Client: The target is a (2Fe-2S)-binding protein from Novosphingobium.

Target sequence: MSSKRLDKISDYRRHGFDLQVRCRCGHVGKIDAMALTMRRLADRKSLDMGLLARDLRCSQCGGRDVTCGPI

Starting nanobody, numbered sequentially along the chain: QVQLQESGGGLVQPGGSLRLSCAASGRTDGIDTASWFRQAPGKEREFVATARIRSDSTFYADSVQGRFTVSRDNAKNTVYLQMNSLKPEDTAVYYCAISILLGDFFLLAYWGQGTQVTVSS

The two are predicted to dock like this:
Amino acid sequence: MSSKRLDKISDYRRHGFDLQVRCRCGHVGKIDAMALTMRRLADRKSLDMGLLARDLRCSQCGGRDVTCGPI
Amino acid sequence: QVQLQESGGGLVQPGGSLRLSCAASGRTDGIDTASWFRQAPGKEREFVATARIRSDSTFYADSVQGRFTVSRDNAKNTVYLQMNSLKPEDTAVYYCAISILLGDFFLLAYWGQGTQVTVSS
């Protein structure tokens, strides 16, 4: 089984994945890849996953220690 | 529990104008972003325009920049796409999409069924 490259939101969409996000505080969420794309485009922000991930914030604790991956 | 109803498509001559509407009903609190996509026969669905509902942030595909304007009427939960200076290349089925934020980490997308726009002499 080969690894899948998920460098851009479009990679998630192409593989049928949504984004699971997890905060260090234990809060877990699910983000539709296309919905996130629409938001990033409207804000004129990059669709690159590395840059996008740095903008994520947890509403539970306000923290920036949030990771995301495929589900 | 969100329903989208598109309208305003039709047949128009090159250089003409149309205004598409996308009315959202159901659980519409928390709408984050509204977007328009289109799909011509034999082509992949492509992005057209998008707007954040709670701000002035918008973005357009290069092919429609300056000709199309996305706008909204929050009282009617309706998003519009004003299409001016239409070209045969704009012929497509146009889809409305909205995203709804349910809490910080649940961002969902909903799609309409599409409305046909045909630009031809």

Consultant: Every structure and binding outcome discussed here is a computed prediction, not a measurement.

Client: The first trial is T33Y in CDR1, where the binder's threonine rests against target Met38 and Arg39. What happens?

Consultant: The modelled interface deteriorates, so the starting design remains the reference, our best so far. The variant cannot be placed reliably on the target. Tyrosine may be too bulky to sit so close to this target helix.

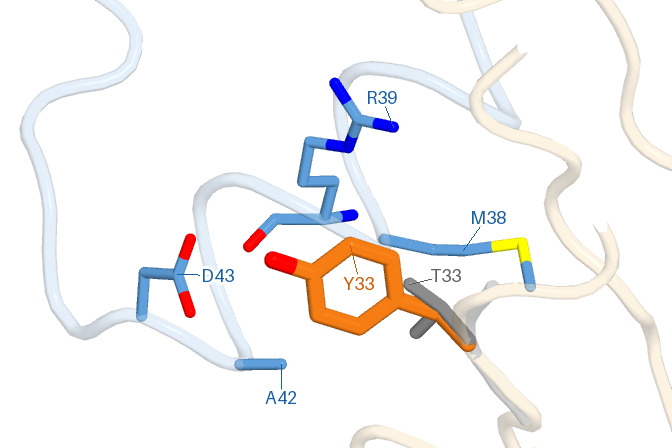
T33Y overlaid on the reference pose near target Met38 and Arg39, with the old side chain gray, the new one orange and target residues blue. Each close-up shows one of several predicted models, with close polar atoms joined by dashes; some don't hold up in repeat predictions, and the text doesn't count them.

Client: What about F106N in CDR3? The phenylalanine lies against target Gly29.

Consultant: That design is predicted to bind better and becomes the reference. Asn106 hydrogen-bonds to the backbone of target Lys30. A strand with an available backbone group probably suits an amide better than a ring that can only lean on it.

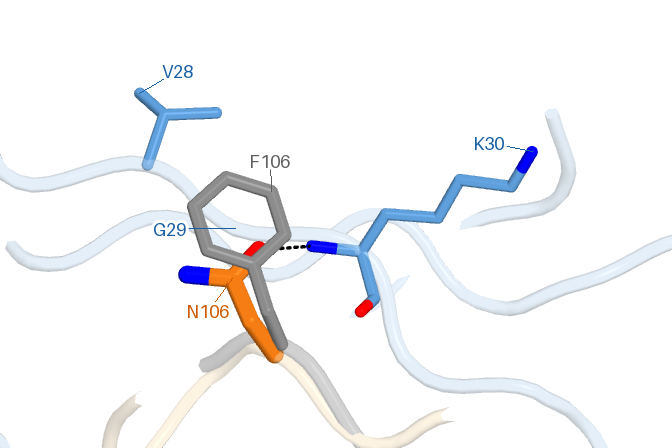
F106N beside target Val28, Gly29 and Lys30.

Client: Then N106M replaces that asparagine, the partner of target Lys30's backbone. How does it fare?

Consultant: It is predicted to bind far worse, and Asn106 stays. No dependable binding geometry emerges. Methionine cannot reproduce the amide's hydrogen bond, but neither could phenylalanine, so that hardly explains the size of the drop.

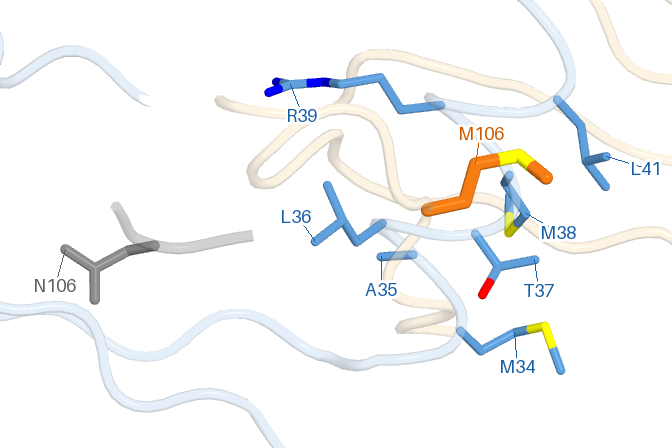
N106M overlaid on the reference pose, with target Met34, Ala35, Met38 and Arg39.

Client: In CDR2, Thr50 hydrogen-bonds to the backbone of target Met38 and touches target Leu41 and Ala42. What does T50Y do?

Consultant: The modelled interface deteriorates sharply, so the edit is dropped. The variant's placement is uncertain, but a large ring probably cannot fit where threonine's short side chain reaches the helix backbone.

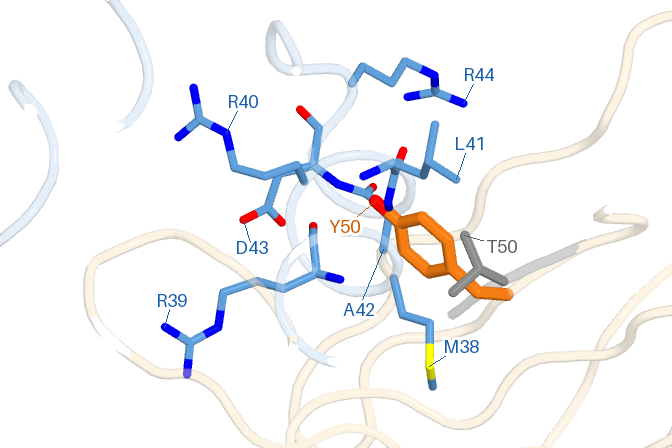
T50Y superimposed on the reference pose near target Met38, Leu41 and Ala42.

Client: This trial pairs R52T with D104N. Binder Arg52 forms a salt bridge with target Asp43 and touches Ala42 and the like-charged Arg39 there. Binder Asp104 touches target Ser59.

Consultant: The pair is predicted to bind worse, and neither edit is kept. There is no trustworthy model of the new contacts. Losing the salt bridge could matter, though the two effects cannot be separated.

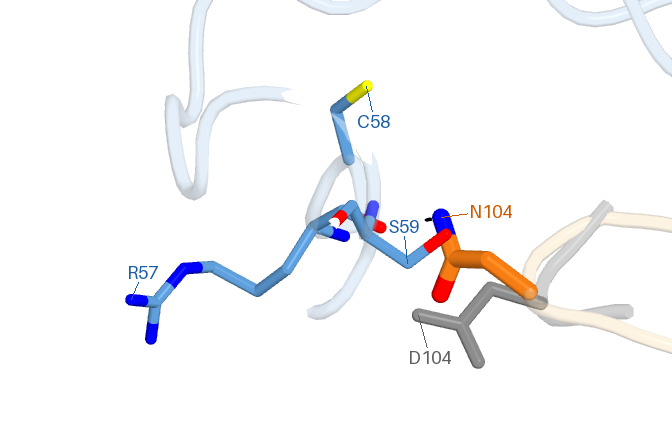
D104N beside target Arg57, Cys58 and Ser59.

Client: And S99G, where the CDR3 serine sits against target Ala35?

Consultant: Predicted binding is far worse, so Ser99 remains. The complex is too uncertain to read contacts from. Glycine removes the side chain and frees the backbone, which might cost both a close fit and the loop's shape.

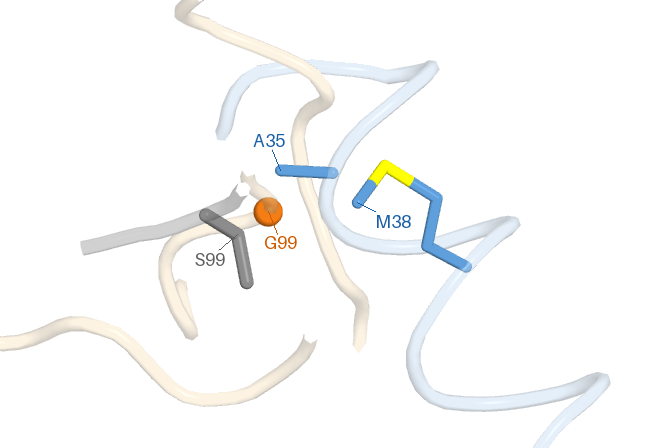
S99G overlaid on the reference pose near target Ala35 and Met38.

Client: T50K returns to the threonine that meets the target's Met38 backbone, Leu41 and Ala42. How does lysine do?

Consultant: The modelled interface deteriorates greatly, and the reference stands. As with tyrosine, no convincing arrangement appears. Both replacements are much longer than threonine, which suggests that space here is tight.

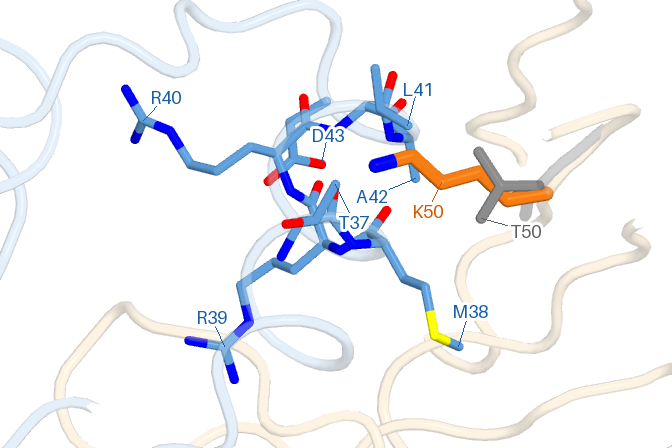
T50K superimposed on the reference pose near target Met38, Arg39, Leu41 and Ala42.

Client: Now S55R, F105L and A109M come together. Binder Ser55 has no consistent partner. Phe105 touches target Val21, Cys23, His27, Gly29, Arg57, Cys58 and Val66, while Ala109 touches target Asp32 and Ala35.

Consultant: The modelled interface improves, and all three edits enter the reference. Arg55 forms a salt bridge with target Asp43. Leu105 covers less, touching target Val21 and His27, and its backbone hydrogen-bonds to that of target Lys30. Met109 keeps alanine's partners and adds target Met34.

Elsewhere, binder Phe47 and Thr50 gain contact with target Met38 as binder Ala97 loses it, and binder Thr33 meets target Arg39. Charge pairing and fuller packing along the helix may both help, but no single edit can take the credit.

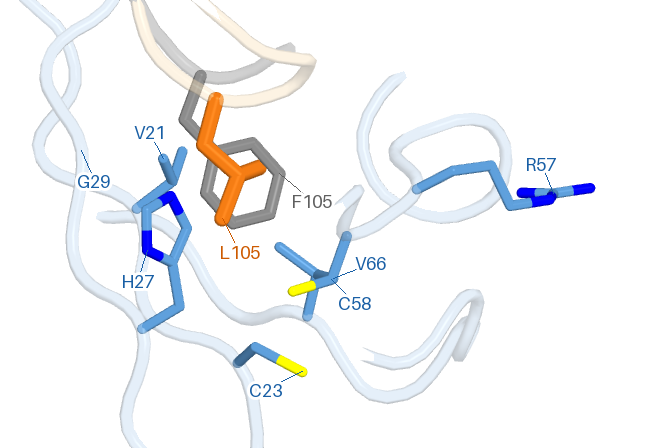
F105L among target Val21, His27, Cys58 and Val66.

Client: What of N106W with L107D? Asn106 bonds to target Lys30's backbone. Leu107 pairs its backbone with target Lys30 and Asp32, and nestles against target Ile31, Ala35 and Leu36.

Consultant: This variant is predicted to bind far worse and is set aside. Its position on the target is unresolved. Plausibly, tryptophan sacrifices the amide's hydrogen bond while aspartate brings charge to a nonpolar patch.

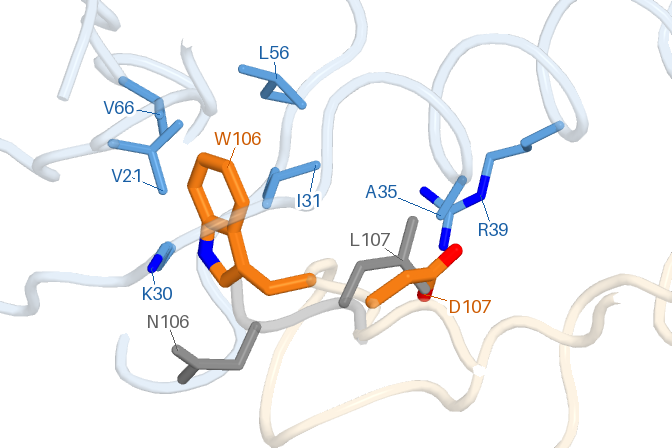
N106W and L107D overlaid on the reference pose near target Lys30, Ile31 and Ala35.

Client: Next are R52I and L105E. Arg52 touches target Arg39 and Ala42 and pairs with target Asp43. Leu105 contacts target Val21 and His27, with a backbone bond to target Lys30.

Consultant: Together they make the modelled interface deteriorate, so neither is carried forward. Ile52 still touches target Ala42 and Asp43, but the salt bridge goes, along with the like-charge contact. Glu105 meets target Val21, His27, Cys58 and Ser59, hydrogen-bonding to that serine's backbone, and binder Asp104 gains target His27. These gains may not repay the lost bridge or the cost of placing a charge beside valine.

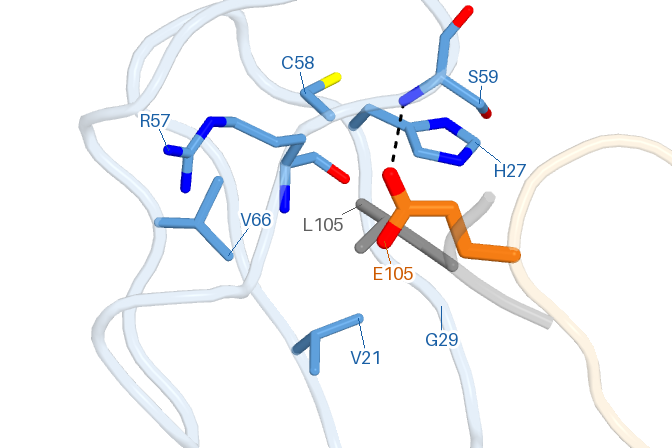
L105E near target Val21, His27, Cys58 and Ser59.

Client: How about G103P with D104P? In CDR3, Gly103 makes no lasting contact, and Asp104 touches target Ser59.

Consultant: The result is predicted to bind better and becomes the reference. Pro103 only grazes target Ser59. Pro104 lies against target His27 and Gln60, and its backbone hydrogen-bonds with Ser59. Binder Leu105 gains target Val28 and Val66 but gives up its backbone bond to target Lys30. The prolines may stiffen the loop in a suitable shape, though their separate contributions are unknown.

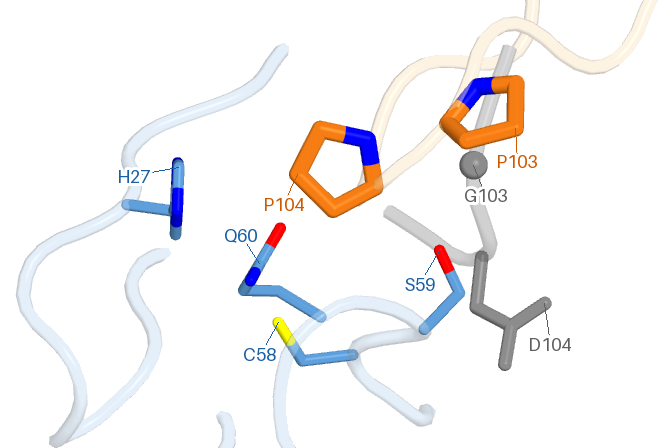
G103P and D104P near target His27, Ser59 and Gln60, with the earlier binder overlaid on the new pose.

Client: Another trial combines T33R and L107V. Thr33 touches target Met38 and Arg39. Leu107 still meets target Ile31, Ala35 and Leu36 alongside its backbone bonds.

Consultant: The modelled interface deteriorates severely, leaving the reference unchanged. No reliable complex is predicted. Arginine could crowd the helix or repel target Arg39, and valine may lack leucine's reach, so either could be responsible.

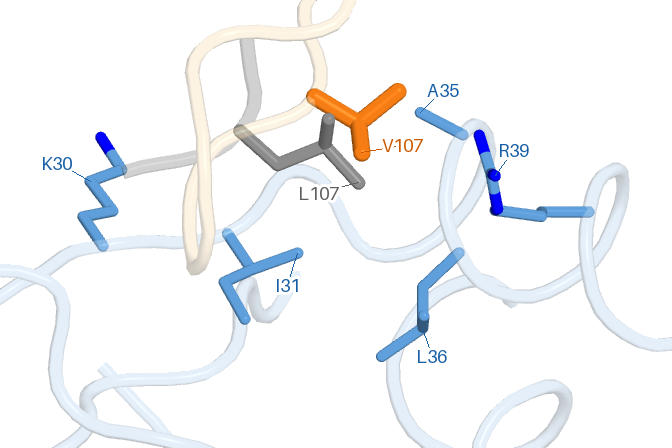
L107V beside target Ile31, Ala35 and Leu36.

Client: And L107D alone, replacing the leucine that contacts target Ile31, Ala35 and Leu36?

Consultant: It is predicted to bind worse, so leucine stays. Asp107 keeps the backbone bonds to target Lys30 and Asp32 and the contact with Ile31, but loses Ala35 and Leu36. It gains a salt bridge with target Arg39, whose charge is no longer close to binder Arg52. The nonpolar packing seems to be worth more than these electrostatic gains.

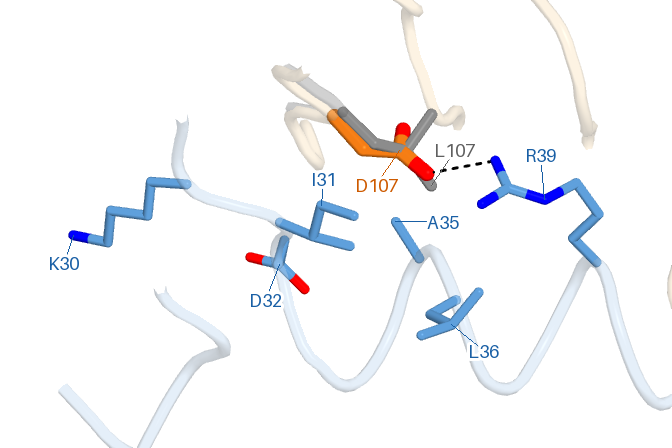
L107D near target Ile31, Ala35, Leu36 and Arg39.

Client: How do P104D and M109R fare together? Binder Pro104 touches target His27 and Gln60, with its backbone hydrogen-bonded to target Ser59. Binder Met109 rests against target Asp32, Met34 and Ala35.

Consultant: The modelled interface deteriorates steeply, so Pro104 and Met109 stay. The variant's placement is too doubtful to show new contacts. Aspartate may loosen the loop, and arginine's charge may sit poorly against nonpolar target Met34 and Ala35, but neither edit can be singled out.

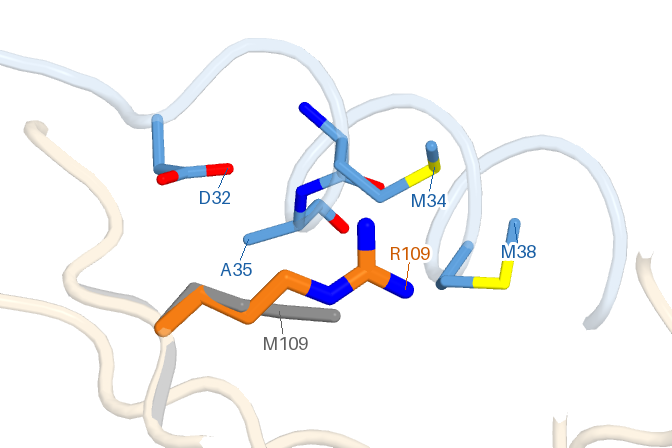
M109R overlaid on the reference pose near target Asp32, Met34, Ala35 and Met38.

Client: What happens with S57I and L101R? Binder Ser57 just brushes target Ala42 and Asp43, and binder Leu101 skims target Arg39.

Consultant: The modelled interface improves, and both edits join the reference. Ile57 and Arg101 make the same glancing contacts as their predecessors. Binder Leu105 picks up target Arg22, while binder Leu107 loses target Leu36. These contacts do not clearly explain the gain.

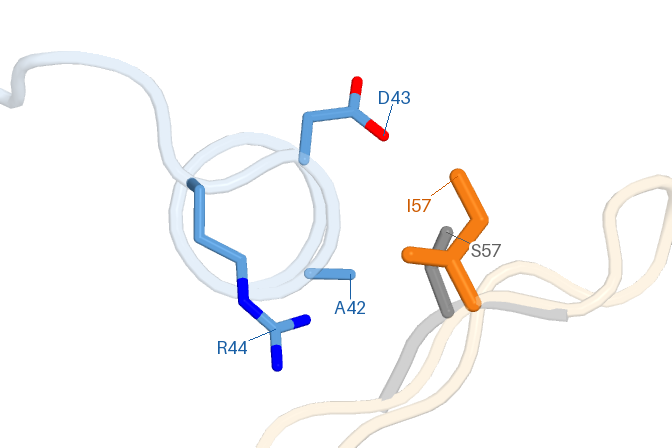
S57I beside target Ala42, Asp43 and Arg44.

Client: Consider L107T. The leucine now touches target Ile31 and Ala35, with its backbone bonded to target Lys30 and Asp32.

Consultant: Predicted binding is far worse, and the edit is discarded. Thr107 retains the backbone bonds and target Ile31 but misses Ala35. Binder Thr50 trades target Met38 for Leu41, binder Phe59 loses target Arg44, and binder Leu105 loses target Val66. As with aspartate, a shorter, more polar side chain seems unable to fill leucine's place.

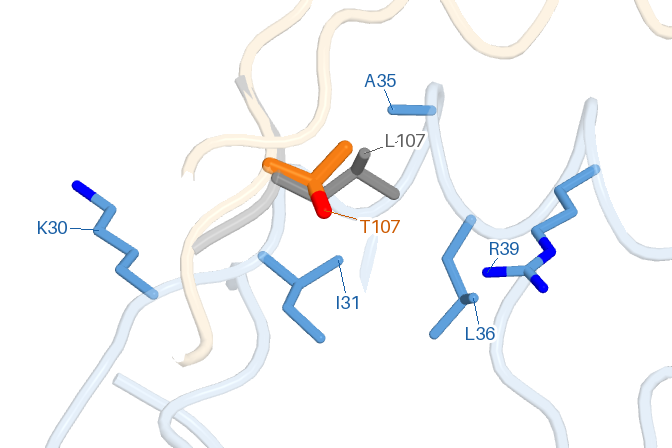
L107T near target Lys30, Ile31 and Ala35.

Client: Which design is best overall?

Consultant: The one carrying S55R, S57I, L101R, G103P, D104P, F105L, F106N and A109M. It is predicted to bind far better than the starting design, and its interface is modelled with confidence.

Its sequence is: QVQLQESGGGLVQPGGSLRLSCAASGRTDGIDTASWFRQAPGKEREFVATARIRRDITFYADSVQGRFTVSRDNAKNTVYLQMNSLKPEDTAVYYCAISIRLPPLNLLMYWGQGTQVTVSS

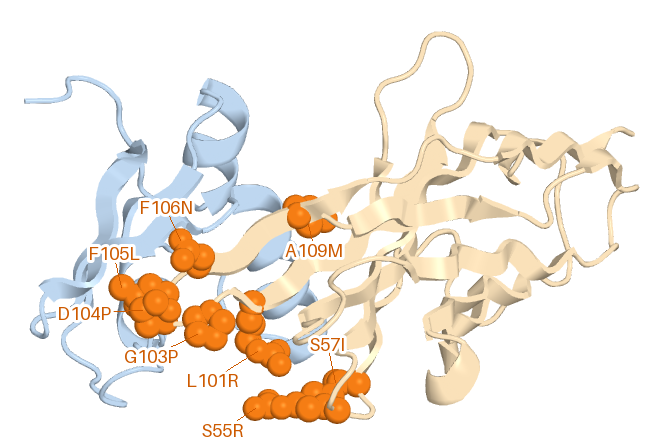
The whole final complex, with the target pale blue, the binder pale orange and side chains that differ from the start as orange spheres.

Client: So what does this target want from a binder?

Consultant: Along the target's helix, the predictions favor small side chains at binder Thr33, Thr50 and Ser99, with nonpolar Phe37, Phe47, Phe59 and Met109 covering target Met34, Met38 and Leu41. Complementary charges border that patch: binder Asp32 pairs with target Arg39, and binder Arg52 and Arg55 with target Asp43.

In CDR3, they favor an amide at 106 for target Lys30's backbone, and leucine at 107 to span target Ile31 and Ala35. Prolines at 103 and 104 and a nonpolar residue at 105 also belong to the favored design, though those edits, like the ones at 55, 57, 101 and 109, are assessed only in combination.

The predictions argue against bulk at binder positions 33 and 50, glycine at 99, methionine at 106 and short polar side chains at 107, even when one offers a new salt bridge.